The target was a response regulator from Caulobacteraceae, possibly a single domain of it: MRIPSILVIEDEALVALDLEFTLEEMGWSVAGSLGGVGQALAWLDREPCPDAALLDVNLGGETVFPVAKALAARRIPFAFATGYADMVARSDFSAAPTLIKPVDRDLLKQVLDGLLGKPAGAA

The starting antibody Fv, with heavy (HC) and light (LC) chains each numbered sequentially: VH: QVQLQQSGAELVKPGASVKLSCTPSGFPILFHDMQWVKQRPEQGLEWIGRINPLTGNTKYDPKFQGKATITADTSSNTAYLQLSSLTSEDTAVYYCASYSIFNFLEPAMDYWGQGTTVTVSS VL: DIEMTQSPSSLGVSVGEKVTMSCKSSQNLYNPALEENALAWYQQKPGQSPKLLIYWASNRYSGVPDRFTGTGSGTDFTLTISSVKAEDLAVYYCQQYKSSPQTFGAGTKLELK

All structures and binding effects here are computational predictions that only experiments could confirm.

## Design 1: HC 58 and 105

With HC T58I and HC L105M, predicted affinity was higher. In CDR-H3, methionine lay against target A72 and R75, as leucine had. HC 58 made no lasting contact in either form, and LC A33 lost touch with target K69. These contacts did not explain the gain, but the pair became the working design.

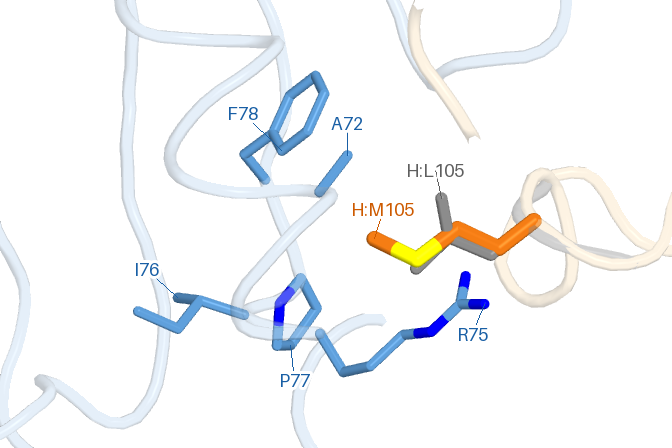
HC L105M beside target A72, R75 and F78, with the old side chain gray, the new one orange and target residues blue. Only one of the repeated predictions is pictured each time, with dashes for its possible hydrogen bonds; the text follows the consensus of the predictions, so the two can differ.

## Design 2: HC 57, LC 32 and 34

HC N57D, LC P32D and LC L34F had a positive predicted effect and were carried forward. In CDR-L1, leucine 34 had only grazed target A72, whereas phenylalanine rested against both A72 and F93. This broader nonpolar contact plausibly helped, though it was not tested alone. The new aspartates remained peripheral, HC D57 near target A89 and LC D32 near target K69. HC P28 lost its contact with target A120.

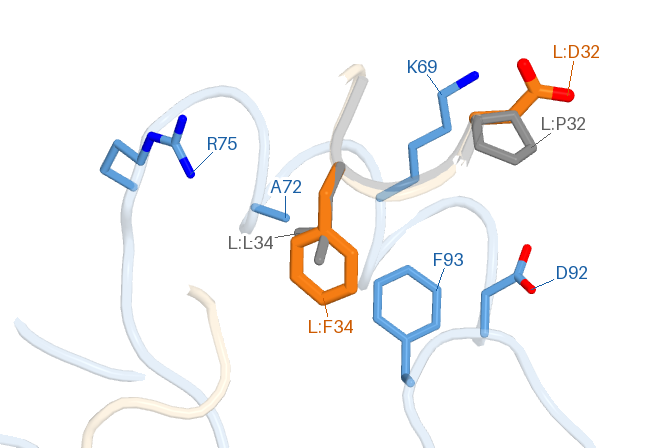
LC L34F and LC P32D with target K69, A72, D92 and F93.

## Design 3: HC 31 and 54

HC F31W with HC L54K ranked far lower than the working design. Tryptophan in CDR-H1 hydrogen-bonded to target Q110 and reached V111, but gave up L107. Lysine in CDR-H2 merely brushed target T98, abandoning leucine's contacts with P97 and L107. HC T55 and HC Y99 also disengaged. The hydrogen bond apparently could not repay the loss of hydrophobic packing.

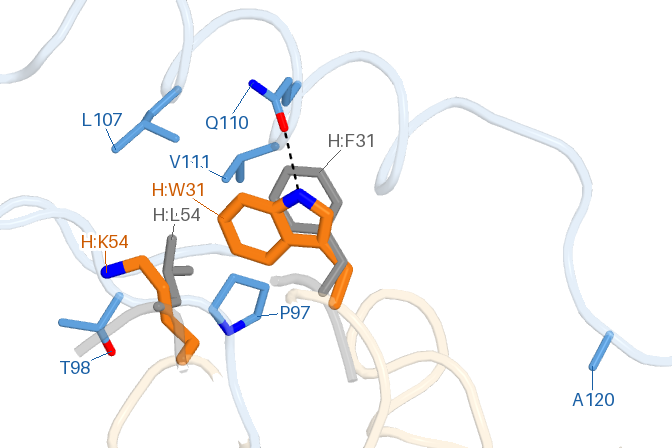
HC F31W and HC L54K with target P97, T98, L107, Q110 and V111.

## Design 4: HC 102 and LC 33

The replacements HC F102M and LC A33R were predicted to be severely damaging. HC F102 had covered target V111, G114 and L115 on a helix, while LC A33 had sat against target D92 and F93. The new complex could not be modelled reliably, so losing the flat ring and crowding the alanine's site both remained possible causes.

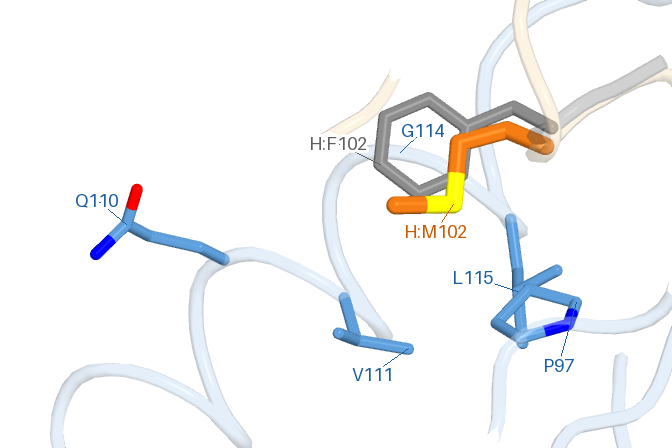
HC F102M with target V111, G114 and L115.

## Design 5: HC 54, 102 and 105

Predicted affinity was much lower for HC L54S, HC F102Q and HC M105Y. Serine lost target P97 and L107, and glutamine left the V111, G114 and L115 patch for G117. Tyrosine kept target A72 and hydrogen-bonded to the I76 backbone, but lost R75 and F78, which methionine touched in the working design. The binder shifted and found other contacts, which seemed poor compensation for putting polar groups at hydrophobic sites.

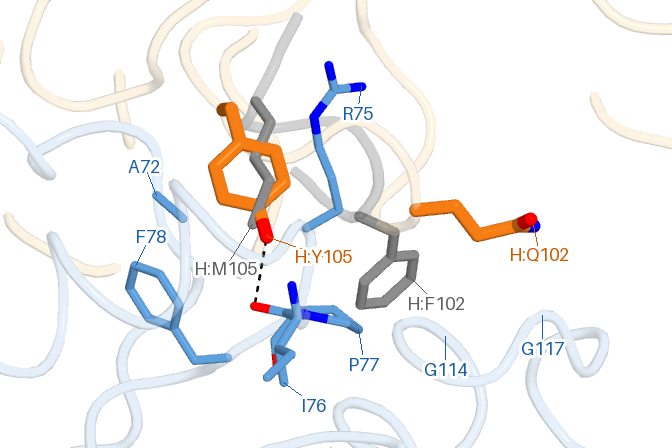
HC M105Y and HC F102Q with target A72, R75, I76, F78, G114 and G117.

## Design 6: HC 50 and LC 31

HC R50G and LC N31S were predicted to be tolerated, ranking about level with the working design. HC 50 had no persistent target contact before or after, and serine lost only asparagine's marginal approach to target D92. HC K59 gained a hydrogen bond to the target A89 backbone. Neither replaced side chain appeared to contribute much, and the pair was not retained.

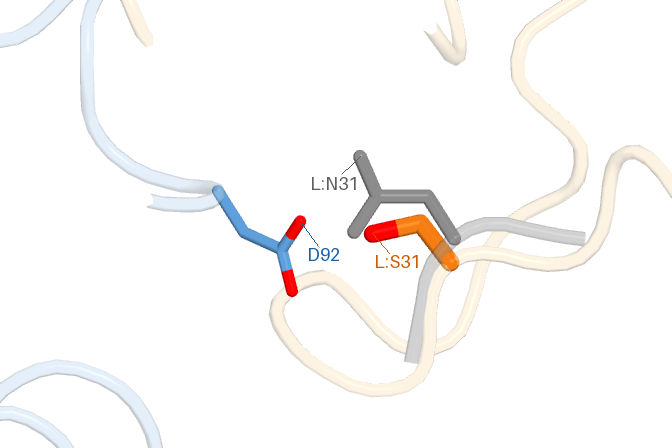
LC N31S with target D92.

## Design 7: HC 55, 99 and 107

For HC T55N, HC Y99T and HC P107Y, the predicted effect was negative. Asparagine loosened the contact with target T98, and threonine lost target A95. The new tyrosine, where proline had hardly reached A95, lay against it and hydrogen-bonded to its backbone and to target S94. However, HC F104 moved from target A95, A96 and P97 toward R75 and I76. Unseating that ring may have cost more than the hydrogen bonds returned.

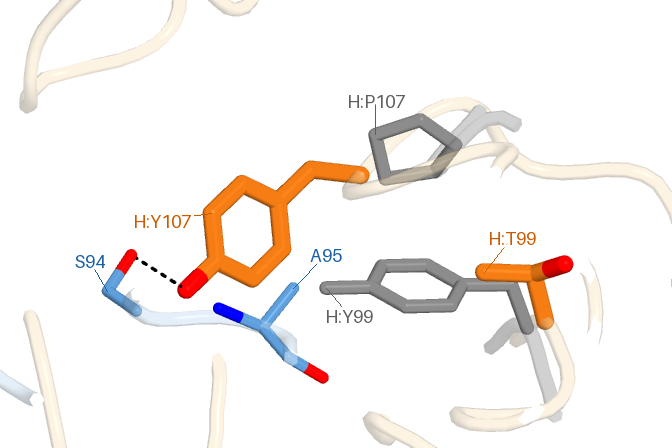
HC P107Y and HC Y99T with target S94 and A95.

## Design 8: HC 54 and 104, LC 34

Combining HC L54F, HC F104M and LC F34L lowered predicted affinity sharply. HC F104 had spanned target F78, A95, A96, P97 and L115; methionine kept only F78 and A96, adding F93. HC F54 exchanged target P97 for T98 and V111 while keeping L107, and LC L34 lost target A72. The binder shifted, detaching HC T55 and HC Y99. All the replacements were hydrophobic, suggesting that shape mattered as well as nonpolar character.

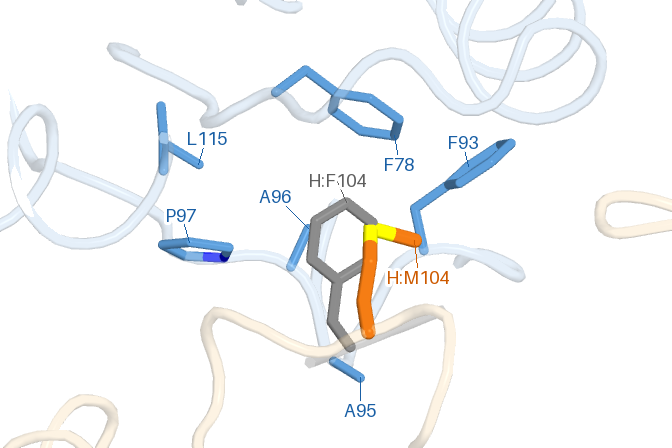
HC F104M with target F78, F93, A95, A96, P97 and L115.

## Design 9: HC 99 and 104, LC 35

HC Y99L, HC F104D and LC E35I ranked far below the working design. Aspartate kept none of phenylalanine's contacts, as might be expected of a charge facing a nonpolar surface. HC L99 lost target A95, and HC L54 lost target P97. At LC 35, isoleucine traded a faint approach to target K69 for contact with A73, apparently a small return for the losses in CDR-H3.

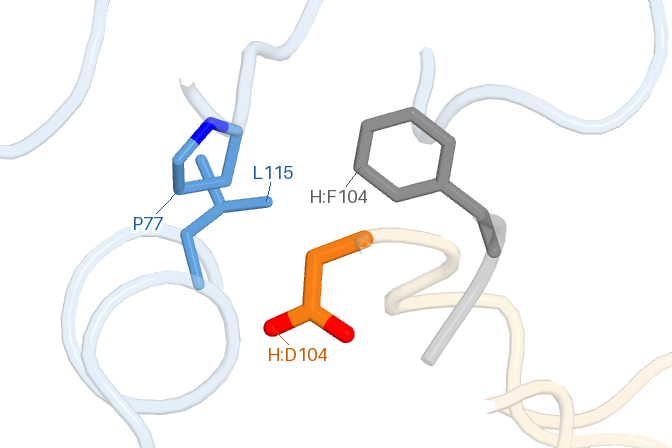
HC F104D with target P77 and L115, the old binder laid onto the new pose.

## Design 10: HC 101 and LC 35

HC I101R together with LC E35Y gave lower predicted affinity. Arginine kept isoleucine's contact with target P97, added A95, and hydrogen-bonded to the S94 and A95 backbone. Tyrosine settled against target K69 and A73, and HC F31 reached target V111, though HC L54 lost P97. The added contacts did not explain the decline; the cost of partly burying arginine's charge was one possibility.

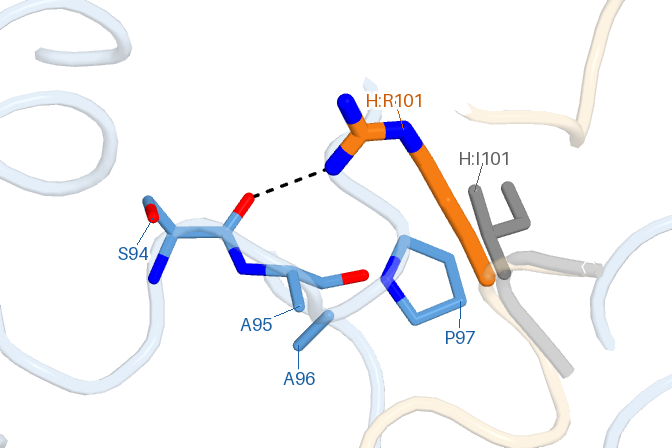
HC I101R with target S94, A95, A96 and P97.

## Design 11: HC 31, 50 and 102

The predicted effect of HC F31K, HC R50Y and HC F102W was strongly negative. No dependable binding arrangement emerged, leaving the new contacts unknown. HC R50 had not engaged the target, but the phenylalanines had covered the target helix running through L107 and L115. Lysine may have been too polar for that surface, or tryptophan too large.

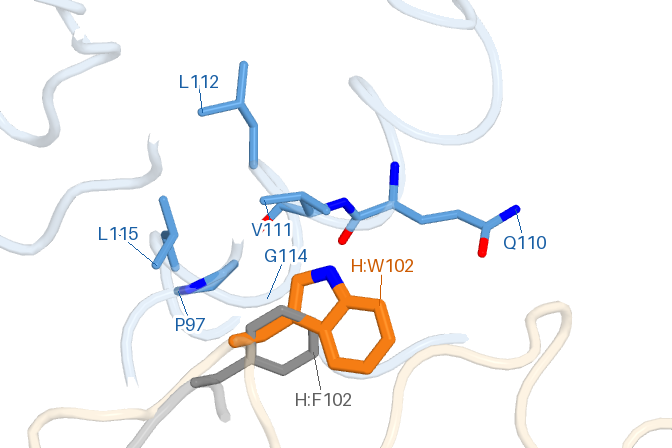
HC F102W with target P97, V111, G114 and L115.

## Design 12: HC 57, 104 and 105

HC D57W, HC F104L and HC M105K were predicted to be highly damaging. Tryptophan expanded a marginal contact to cover target A85, V88, A89 and T98, but leucine retained only A95 and A96, losing F78, P97 and L115. Lysine replaced methionine's packing with a positive charge beside target R75, whose salt bridge to LC E36 disappeared. Repulsion and poorer filling probably outweighed the peripheral gain.

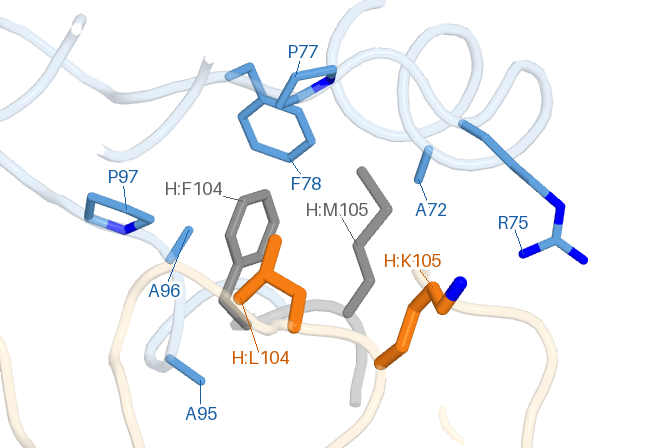
HC F104L and HC M105K with target A72, R75, F78, A95, A96 and P97.

## Design 13: HC 31, 101 and 105

With HC F31H, HC I101W and HC M105I, the design ranked much lower. The original side chains had met target L107 and Q110, P97, and A72, R75 and F78, respectively. The new binder's placement was too uncertain to interpret, so added polarity, bulk and branching could not be separated as causes.

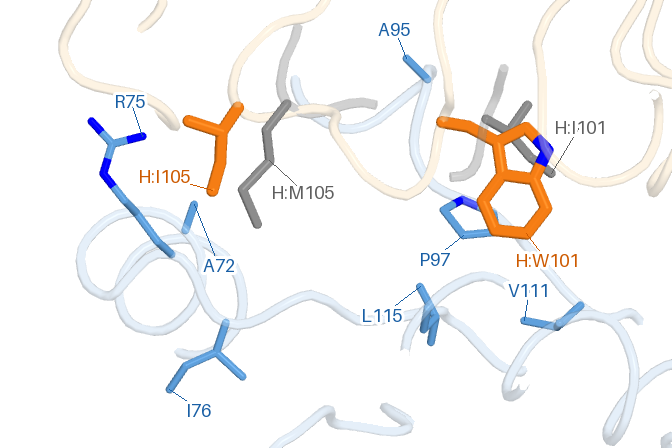
HC I101W and HC M105I with target A72, R75, A95 and P97.

## Design 14: HC 52 and 55, LC 98

HC N52I, HC T55N and LC K98R were predicted to be advantageous and were kept. In CDR-L3, arginine formed a salt bridge with target D92, where lysine had made no stable contact. LC D32 also paired with target K69, and HC K59 hydrogen-bonded to the target A89 backbone. HC I52, like the asparagine before it, only skimmed the target near S94, while HC N55 loosened the contact with target T98. Better charge pairing was a plausible explanation, although no replacement was isolated.

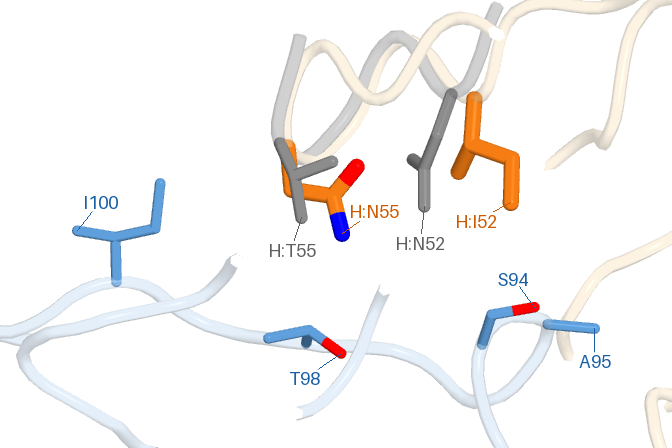
HC T55N and HC N52I with target S94, A95, T98 and I100.

## What the target favored

Design 14 was the best overall, with predicted affinity far higher than at the start and a confidently modelled interface. It carried HC N52I, T55N, N57D, T58I and L105M, and LC P32D, L34F and K98R.

The final sequence: VH: QVQLQQSGAELVKPGASVKLSCTPSGFPILFHDMQWVKQRPEQGLEWIGRIIPLNGDIKYDPKFQGKATITADTSSNTAYLQLSSLTSEDTAVYYCASYSIFNFMEPAMDYWGQGTTVTVSS VL: DIEMTQSPSSLGVSVGEKVTMSCKSSQNLYNDAFEENALAWYQQKPGQSPKLLIYWASNRYSGVPDRFTGTGSGTDFTLTISSVKAEDLAVYYCQQYRSSPQTFGAGTKLELK

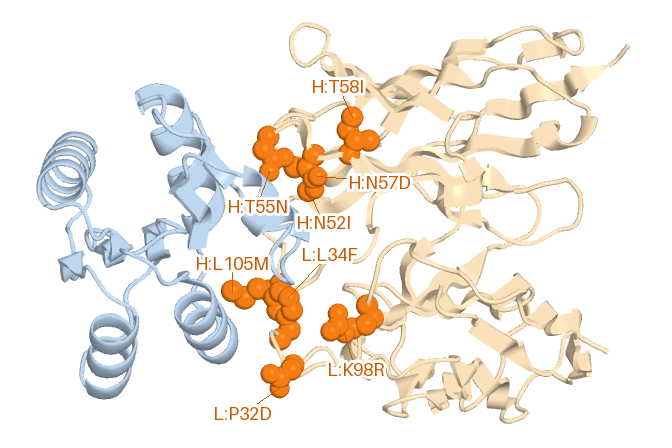
The final complex, with the target pale blue, the binder pale orange and side chains that differ from the start as orange spheres.

The predictions favored a hydrophobic center, with phenylalanine at HC 102 against target P97, V111, G114 and L115, and at HC 104 against target F78 and A95 to P97. Around these, they favored aromatic HC F31 and aliphatic HC L54 at target L107, HC Y99 at target A95, and HC I101 at target P97. Flexible HC M105 and aromatic LC F34 suited the surface around target A72, with small LC A33 beside target F93.

At the rim, they favored complementary charges: acidic LC D32 and LC E36 facing target K69 and R75, and basic LC R98 facing target D92.

They argued against polar or charged replacements in the center, reshaping the CDR-H3 phenylalanines, placing a positive charge beside target R75, and trading established packing for hydrogen bonds. Because every design combined replacements, these preferences remained inferences at each individual position.